Student: The target is a bacterial NIL domain-containing protein, or possibly one domain of it: MKLRVYLTFNTATVREPIIWKLGKTFDVMTNIRTAEVKENTGLVGLELEGKSDVVEAAVKWLTEQGVHVEPIEQNVIEG

The starting antibody Fv is: VH: QVQLQQSGAELVRPGTSVKISCKASGYTFTINSMGWVKQRPGHGLEWIGDILPGFDIINYNEKFKGKATLTADTSSSTAYMQLSSLTSEDSAVYFCATTNGVISYWGQGTTLTVSS VL: DIQMTQSSSSFSVSLGDRTTITCKASEDVHGFLAWFQQKPGNAPRLLISGADHLATGVPSRFSGSGSGKDYTLSITSLQTEDVATYYCQQSLKRPYTFGGGTKLEIK

Co-folded model of the target and the binder:
Amino acid sequence: MKLRVYLTFNTATVREPIIWKLGKTFDVMTNIRTAEVKENTGLVGLELEGKSDVVEAAVKWLTEQGVHVEPIEQNVIEG
Amino acid sequence: QVQLQQSGAELVRPGTSVKISCKASGYTFTINSMGWVKQRPGHGLEWIGDILPGFDIINYNEKFKGKATLTADTSSSTAYMQLSSLTSEDSAVYFCATTNGVISYWGQGTTLTVSS
Amino acid sequence: DIQMTQSSSSFSVSLGDRTTITCKASEDVHGFLAWFQQKPGNAPRLLISGADHLATGVPSRFSGSGSGKDYTLSITSLQTEDVATYYCQQSLKRPYTFGGGTKLEIK
């Protein structure tokens, strides 16, 4: 499964190493496609690749950490 | 507490345009997507599109490209949807809703009636 | 587009009974599924996100389950305030799509 998402970070979550923890917790490949990270907010376009059940668990975990997760338009990714 | 306050009901003629507003409070407007949903009797719920206001990232359902235009004003925490070239098929209740891939909070709805 | 099908458009249930509402996706939605409650004249209200996560302030008699293409909303000990229309929605792939709704009535 390959899933592209926007992750948005607030003041609490932008200071946490969320992407590092994600990669350590789940057997998923993470590929940053875009990033705009400031002191108190952040947006990261992230590609997750792995087994479907693992990617699903990773997205649920991100939401539990307080990170907003939103799918990117997949047709644009394929083009 | 999260609140989404939409502009009032509209009665308009075919071929015109209308702009519906959605004023947000009680959360960080810039980092949460604002989605728009159309509801008609017999047609259920249709997702129109969403906007991520702080980053000006906008996604449209292909059905609504050219019909709907989504914008946001971060200084007033207000999202807008403009509907153009109105027909009777555009008569519906329109909702704004916050979305992070899951719609969490909804505005009260705006009824649009397009009559000849 | 991913089509979401709710097989029953309406049905009646006795107070205090358990009921389930089903939702079938045309392709695997990988748990990116929500359930909404809507009463006449009101906006929808989120009940369940991520297939099985109960939203804040929603009574524990509501629960969600499922995976792949097949998802269910369960209501135990049905109450009068549970009379509403229930929608599923997938949020894996744009355009996001809703089921046709299931109207729940009391016998």

All structures and binding effects here are computed predictions rather than measurements.

Numbering sequentially along each chain, what does H:Ser33→Ala do? The serine, in CDR-H1, hydrogen-bonds to the target's Glu70.

Tutor: It is predicted to weaken binding sharply, and no reliable pose emerges. Alanine lacks the hydroxyl, so that bond probably matters.

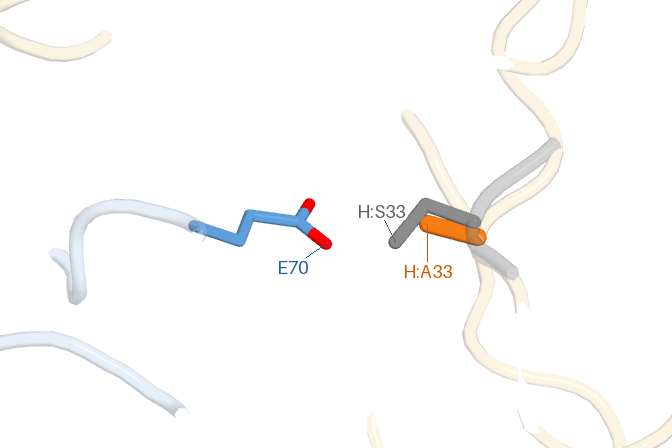
H:Ser33→Ala overlaid on the parent pose near target Glu70, with the old side chain gray, the new one orange and the target blue. Here and below, any dashes link polar atoms that lie close in one sampled model; only those that persist from model to model count as bonds in the text.

Student: L:His30, in CDR-L1, rests against the target's Met1 and Glu56 and hydrogen-bonds to the latter. What about L:His30→Met?

Tutor: Predicted binding weakens, and the placement becomes uncertain. Methionine can pack, but presumably cannot replace the bond to glutamate.

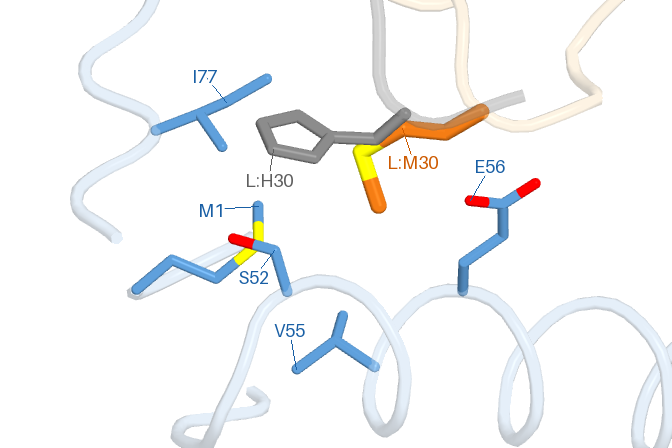
L:His30→Met with target Met1, Ser52 and Glu56.

Student: And L:His30→Phe, which puts another ring by those residues?

Tutor: That is predicted to weaken binding greatly, again without a dependable pose. Both replacements suggest that histidine's polar nitrogens count for more than its bulk.

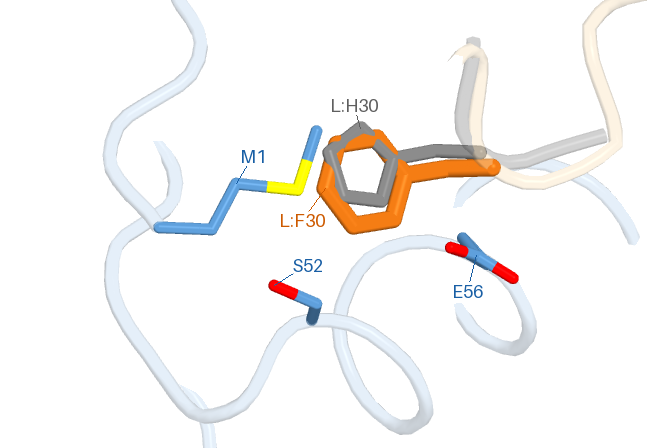
L:His30→Phe overlaid on the parent pose near target Met1, Ser52 and Glu56.

Student: Nearby, L:Phe32 lies against the target's Leu3 and Val59. How does L:Phe32→Tyr fare?

Tutor: Modelled binding is far weaker, with no convincing arrangement. The added hydroxyl may be hard to accommodate among nonpolar side chains.

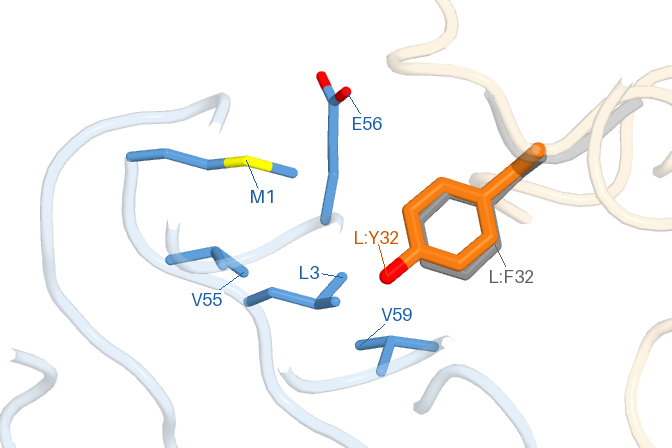
L:Phe32→Tyr overlaid on the parent pose near target Leu3, Glu56 and Val59.

Student: H:Val102, in CDR-H3, makes no consistent contact with the target. What happens with H:Val102→Tyr?

Tutor: It is predicted to strengthen binding, and this variant becomes the parent sequence. Tyrosine meets the target's helical Thr63 and Glu64, while H:Leu52 gains contact with target Thr8. The longer side chain probably spans a gap that valine cannot.

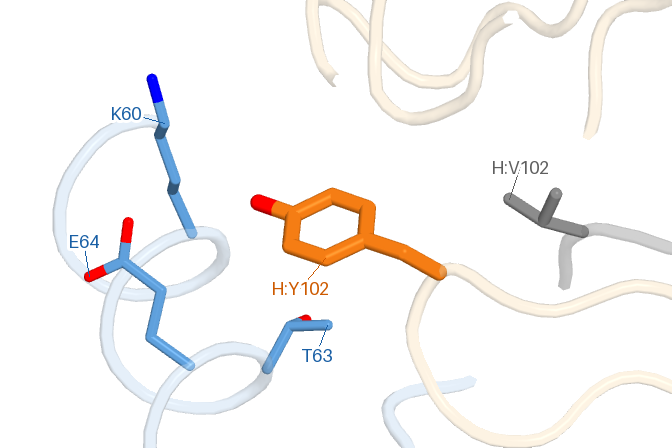
H:Val102→Tyr, with the old binder overlaid on the new pose, near target Lys60, Thr63 and Glu64.

Student: L:Arg94, in CDR-L3, packs against the target's Glu70 and Glu73, forms a salt bridge with Glu70, and makes backbone-mediated hydrogen bonds with Pro71 and Glu73. What of L:Arg94→Glu?

Tutor: A large weakening is predicted, and the complex has no trustworthy pose. Reversing the charge likely turns attraction to Glu70 into repulsion.

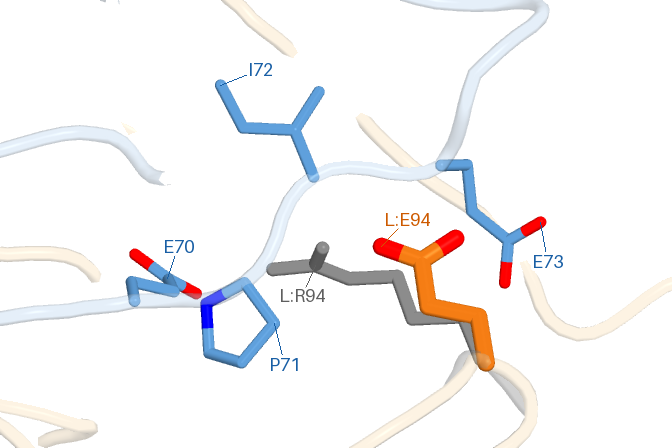
L:Arg94→Glu overlaid on the parent pose near target Glu70, Pro71 and Glu73.

Student: L:Phe32 now touches the target's Leu3, Val59 and Pro71. What does L:Phe32→Trp give?

Tutor: Stronger predicted binding, so it joins H:Tyr102 in the parent sequence. Tryptophan gives up Leu3 but covers the target's Val5, Val59, Glu70 and Pro71. L:Tyr96 also reaches Pro71, though L:Arg94 stops packing against Glu70. A broader ring seems to suit this largely nonpolar patch, so tyrosine's problem was probably its hydroxyl rather than its size.

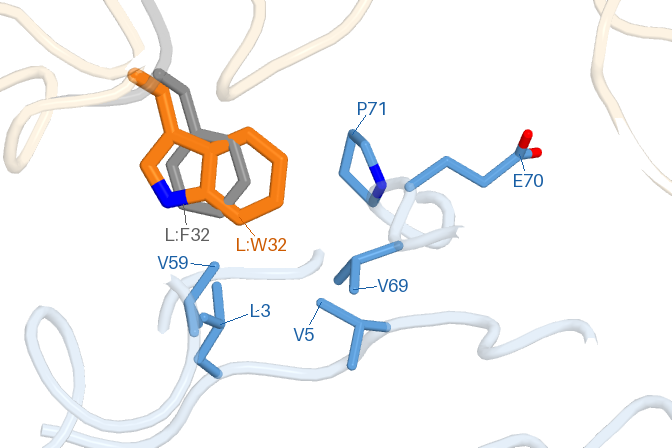
L:Phe32→Trp with target Leu3, Val5, Val59, Glu70 and Pro71.

Student: In CDR-H2, H:Phe55 sits on the target's strand residues Glu36, Gly42 and Leu43. And H:Phe55→Ala?

Tutor: Binding is expected to weaken substantially. Alanine only grazes Leu43, the binder shifts, and H:Leu52 leaves target Thr8. The ring probably steadies this side of the interface.

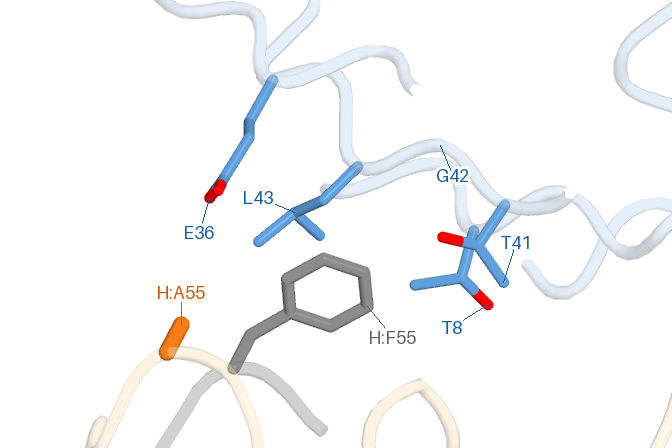
H:Phe55→Ala with target Thr8, Glu36, Gly42 and Leu43.

Student: H:Asn32 only brushes the target's His68 at this point. Does H:Asn32→Ser matter?

Tutor: Yes, it is predicted to weaken binding. Serine makes no lasting contact, and L:Gly50 loses its backbone hydrogen bond to target Lys60. The local contacts don't explain that change on the other chain.

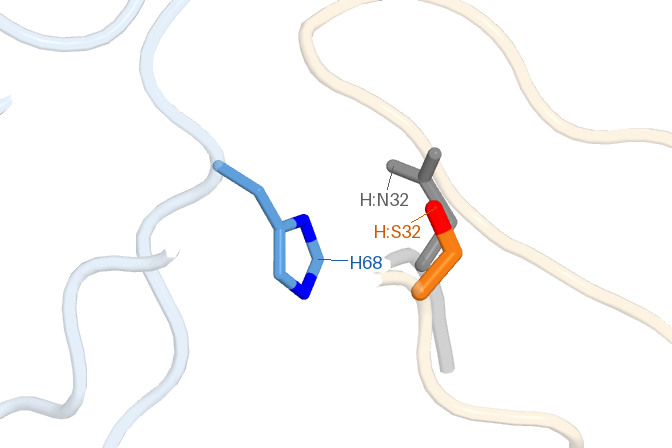
H:Asn32→Ser with target His68.

Student: H:Tyr102 currently leans on the target's Thr63. How about H:Tyr102→Arg?

Tutor: The prediction is weaker binding. Arginine lies against target Glu64 instead, with no salt bridge evident. Since tyrosine outdoes both valine and arginine, a ring on Thr63 may be worth more than length alone.

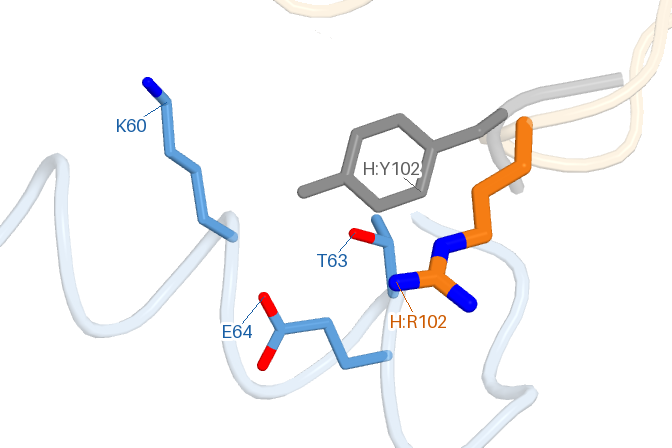
H:Tyr102→Arg with target Lys60, Thr63 and Glu64.

Student: L:Ser91, in CDR-L3, makes slight contact with the target's Pro71. What follows from L:Ser91→Trp?

Tutor: Predicted binding weakens markedly. Tryptophan does pack against Pro71, but L:Gly50 and L:Leu92 lose backbone hydrogen bonds to target Lys60 and Asn75, respectively, and L:Lys93 leaves target Val76. The bulk may displace its neighbors, trading several interactions for one.

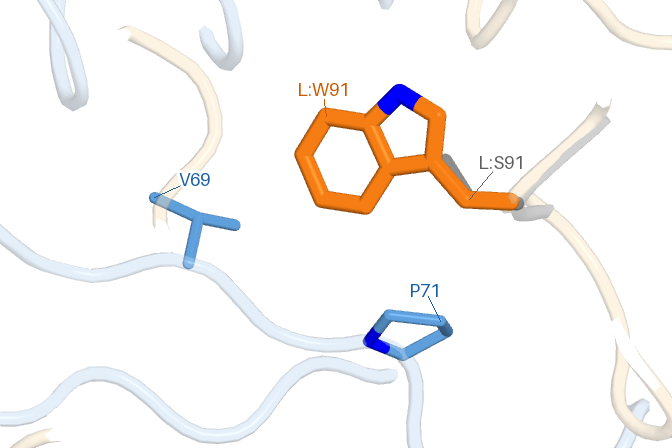
L:Ser91→Trp with target Val69 and Pro71.

Student: With L:Trp32 in place, L:Arg94 still pairs with the target's Glu70 and hydrogen-bonds to the Pro71 backbone. What does L:Arg94→Glu do here?

Tutor: Once more it is predicted to weaken binding severely, leaving the pose unresolved. The tryptophan apparently cannot offset the charge reversal.

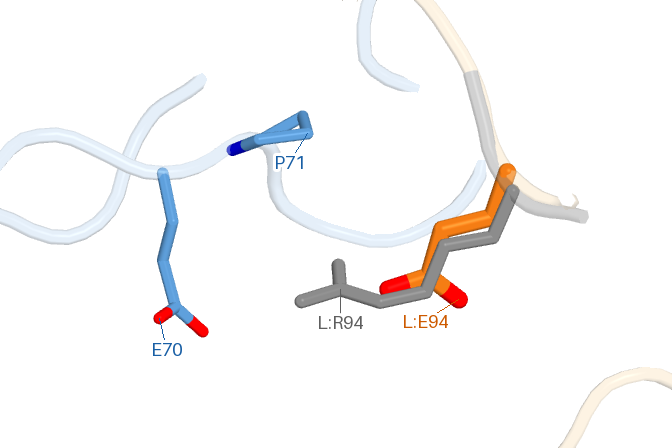
L:Arg94→Glu overlaid on the parent pose near target Glu70 and Pro71.

Student: Next door, L:Lys93 rests on the target's loop residue Val76. What about L:Lys93→Pro?

Tutor: Much weaker binding is predicted. Proline just skims the target's Ile72 and Glu73. L:Leu92 trades target Asn75 and Val76 for Leu3, L:Trp32 loses target Val5, and L:His30 gains packing and a hydrogen bond with target Gln74. Proline's constrained backbone may reshape CDR-L3.

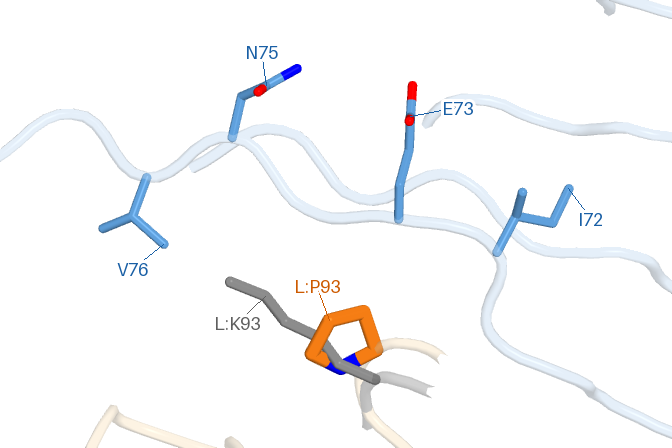
L:Lys93→Pro with target Ile72, Glu73, Asn75 and Val76.

Student: And L:Lys93→Ile, at that same contact with Val76?

Tutor: This is predicted to weaken binding too, though less drastically. Isoleucine loses Val76 and hardly reaches target Asn75. Lysine's long, flexible chain may fit where neither shorter, stiffer residue does.

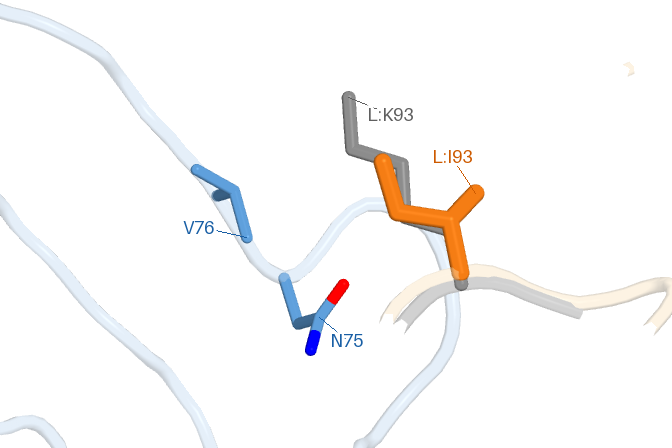
L:Lys93→Ile with target Asn75 and Val76.

Student: Returning to L:Ser91 and its light touch on the target's Pro71, what does L:Ser91→Asp do?

Tutor: It weakens predicted binding greatly, and no credible pose results. A charge may be costly in a confined spot. Together with tryptophan, this suggests a preference for something small and neutral.

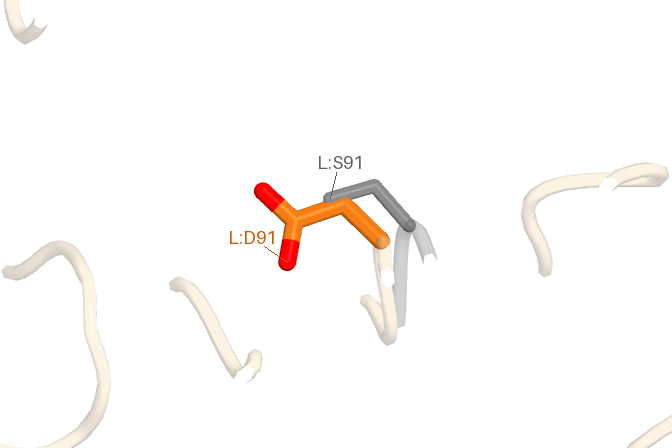
L:Ser91→Asp overlaid on the parent pose, with no target residue near enough to draw.

Student: Which design comes out best?

Tutor: The one carrying H:Val102→Tyr and L:Phe32→Trp. It has a confidently modelled interface and is predicted to bind far more strongly than the start: VH: QVQLQQSGAELVRPGTSVKISCKASGYTFTINSMGWVKQRPGHGLEWIGDILPGFDIINYNEKFKGKATLTADTSSSTAYMQLSSLTSEDSAVYFCATTNGYISYWGQGTTLTVSS VL: DIQMTQSSSSFSVSLGDRTTITCKASEDVHGWLAWFQQKPGNAPRLLISGADHLATGVPSRFSGSGSGKDYTLSITSLQTEDVATYYCQQSLKRPYTFGGGTKLEIK

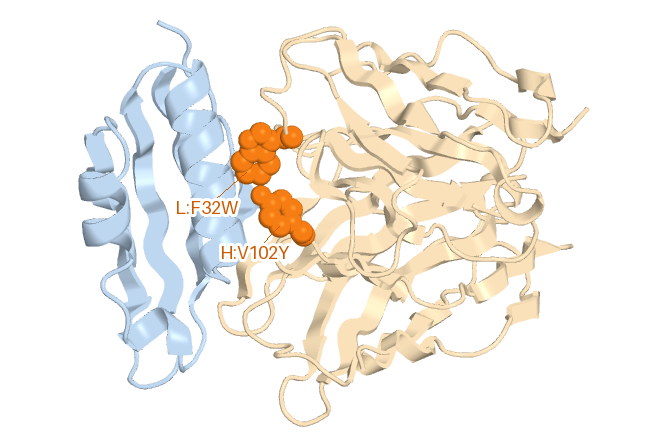
The final complex, with the target pale blue, the binder pale orange and the changed side chains as orange spheres.

Student: So what does this target want from a binder?

Tutor: The predictions favor aromatic packing at three sites: L:Trp32 over the target's Val5, Val59 and Pro71, H:Phe55 over its Glu36, Gly42 and Leu43, and H:Tyr102 on its Thr63. They also favor polar partners for the target's glutamates: the H:Ser33 hydroxyl and positive L:Arg94 for Glu70, and L:His30 for Glu56. Keeping flexible L:Lys93, small L:Ser91 and H:Asn32 is preferred as well.

They disfavor removing those polar groups or rings, tyrosine at L:32, negative charge at L:91 or L:94, bulk at L:91, and proline or isoleucine at L:93. A larger side chain seems to help when it reaches more target surface while leaving the surrounding hydrogen bonds intact.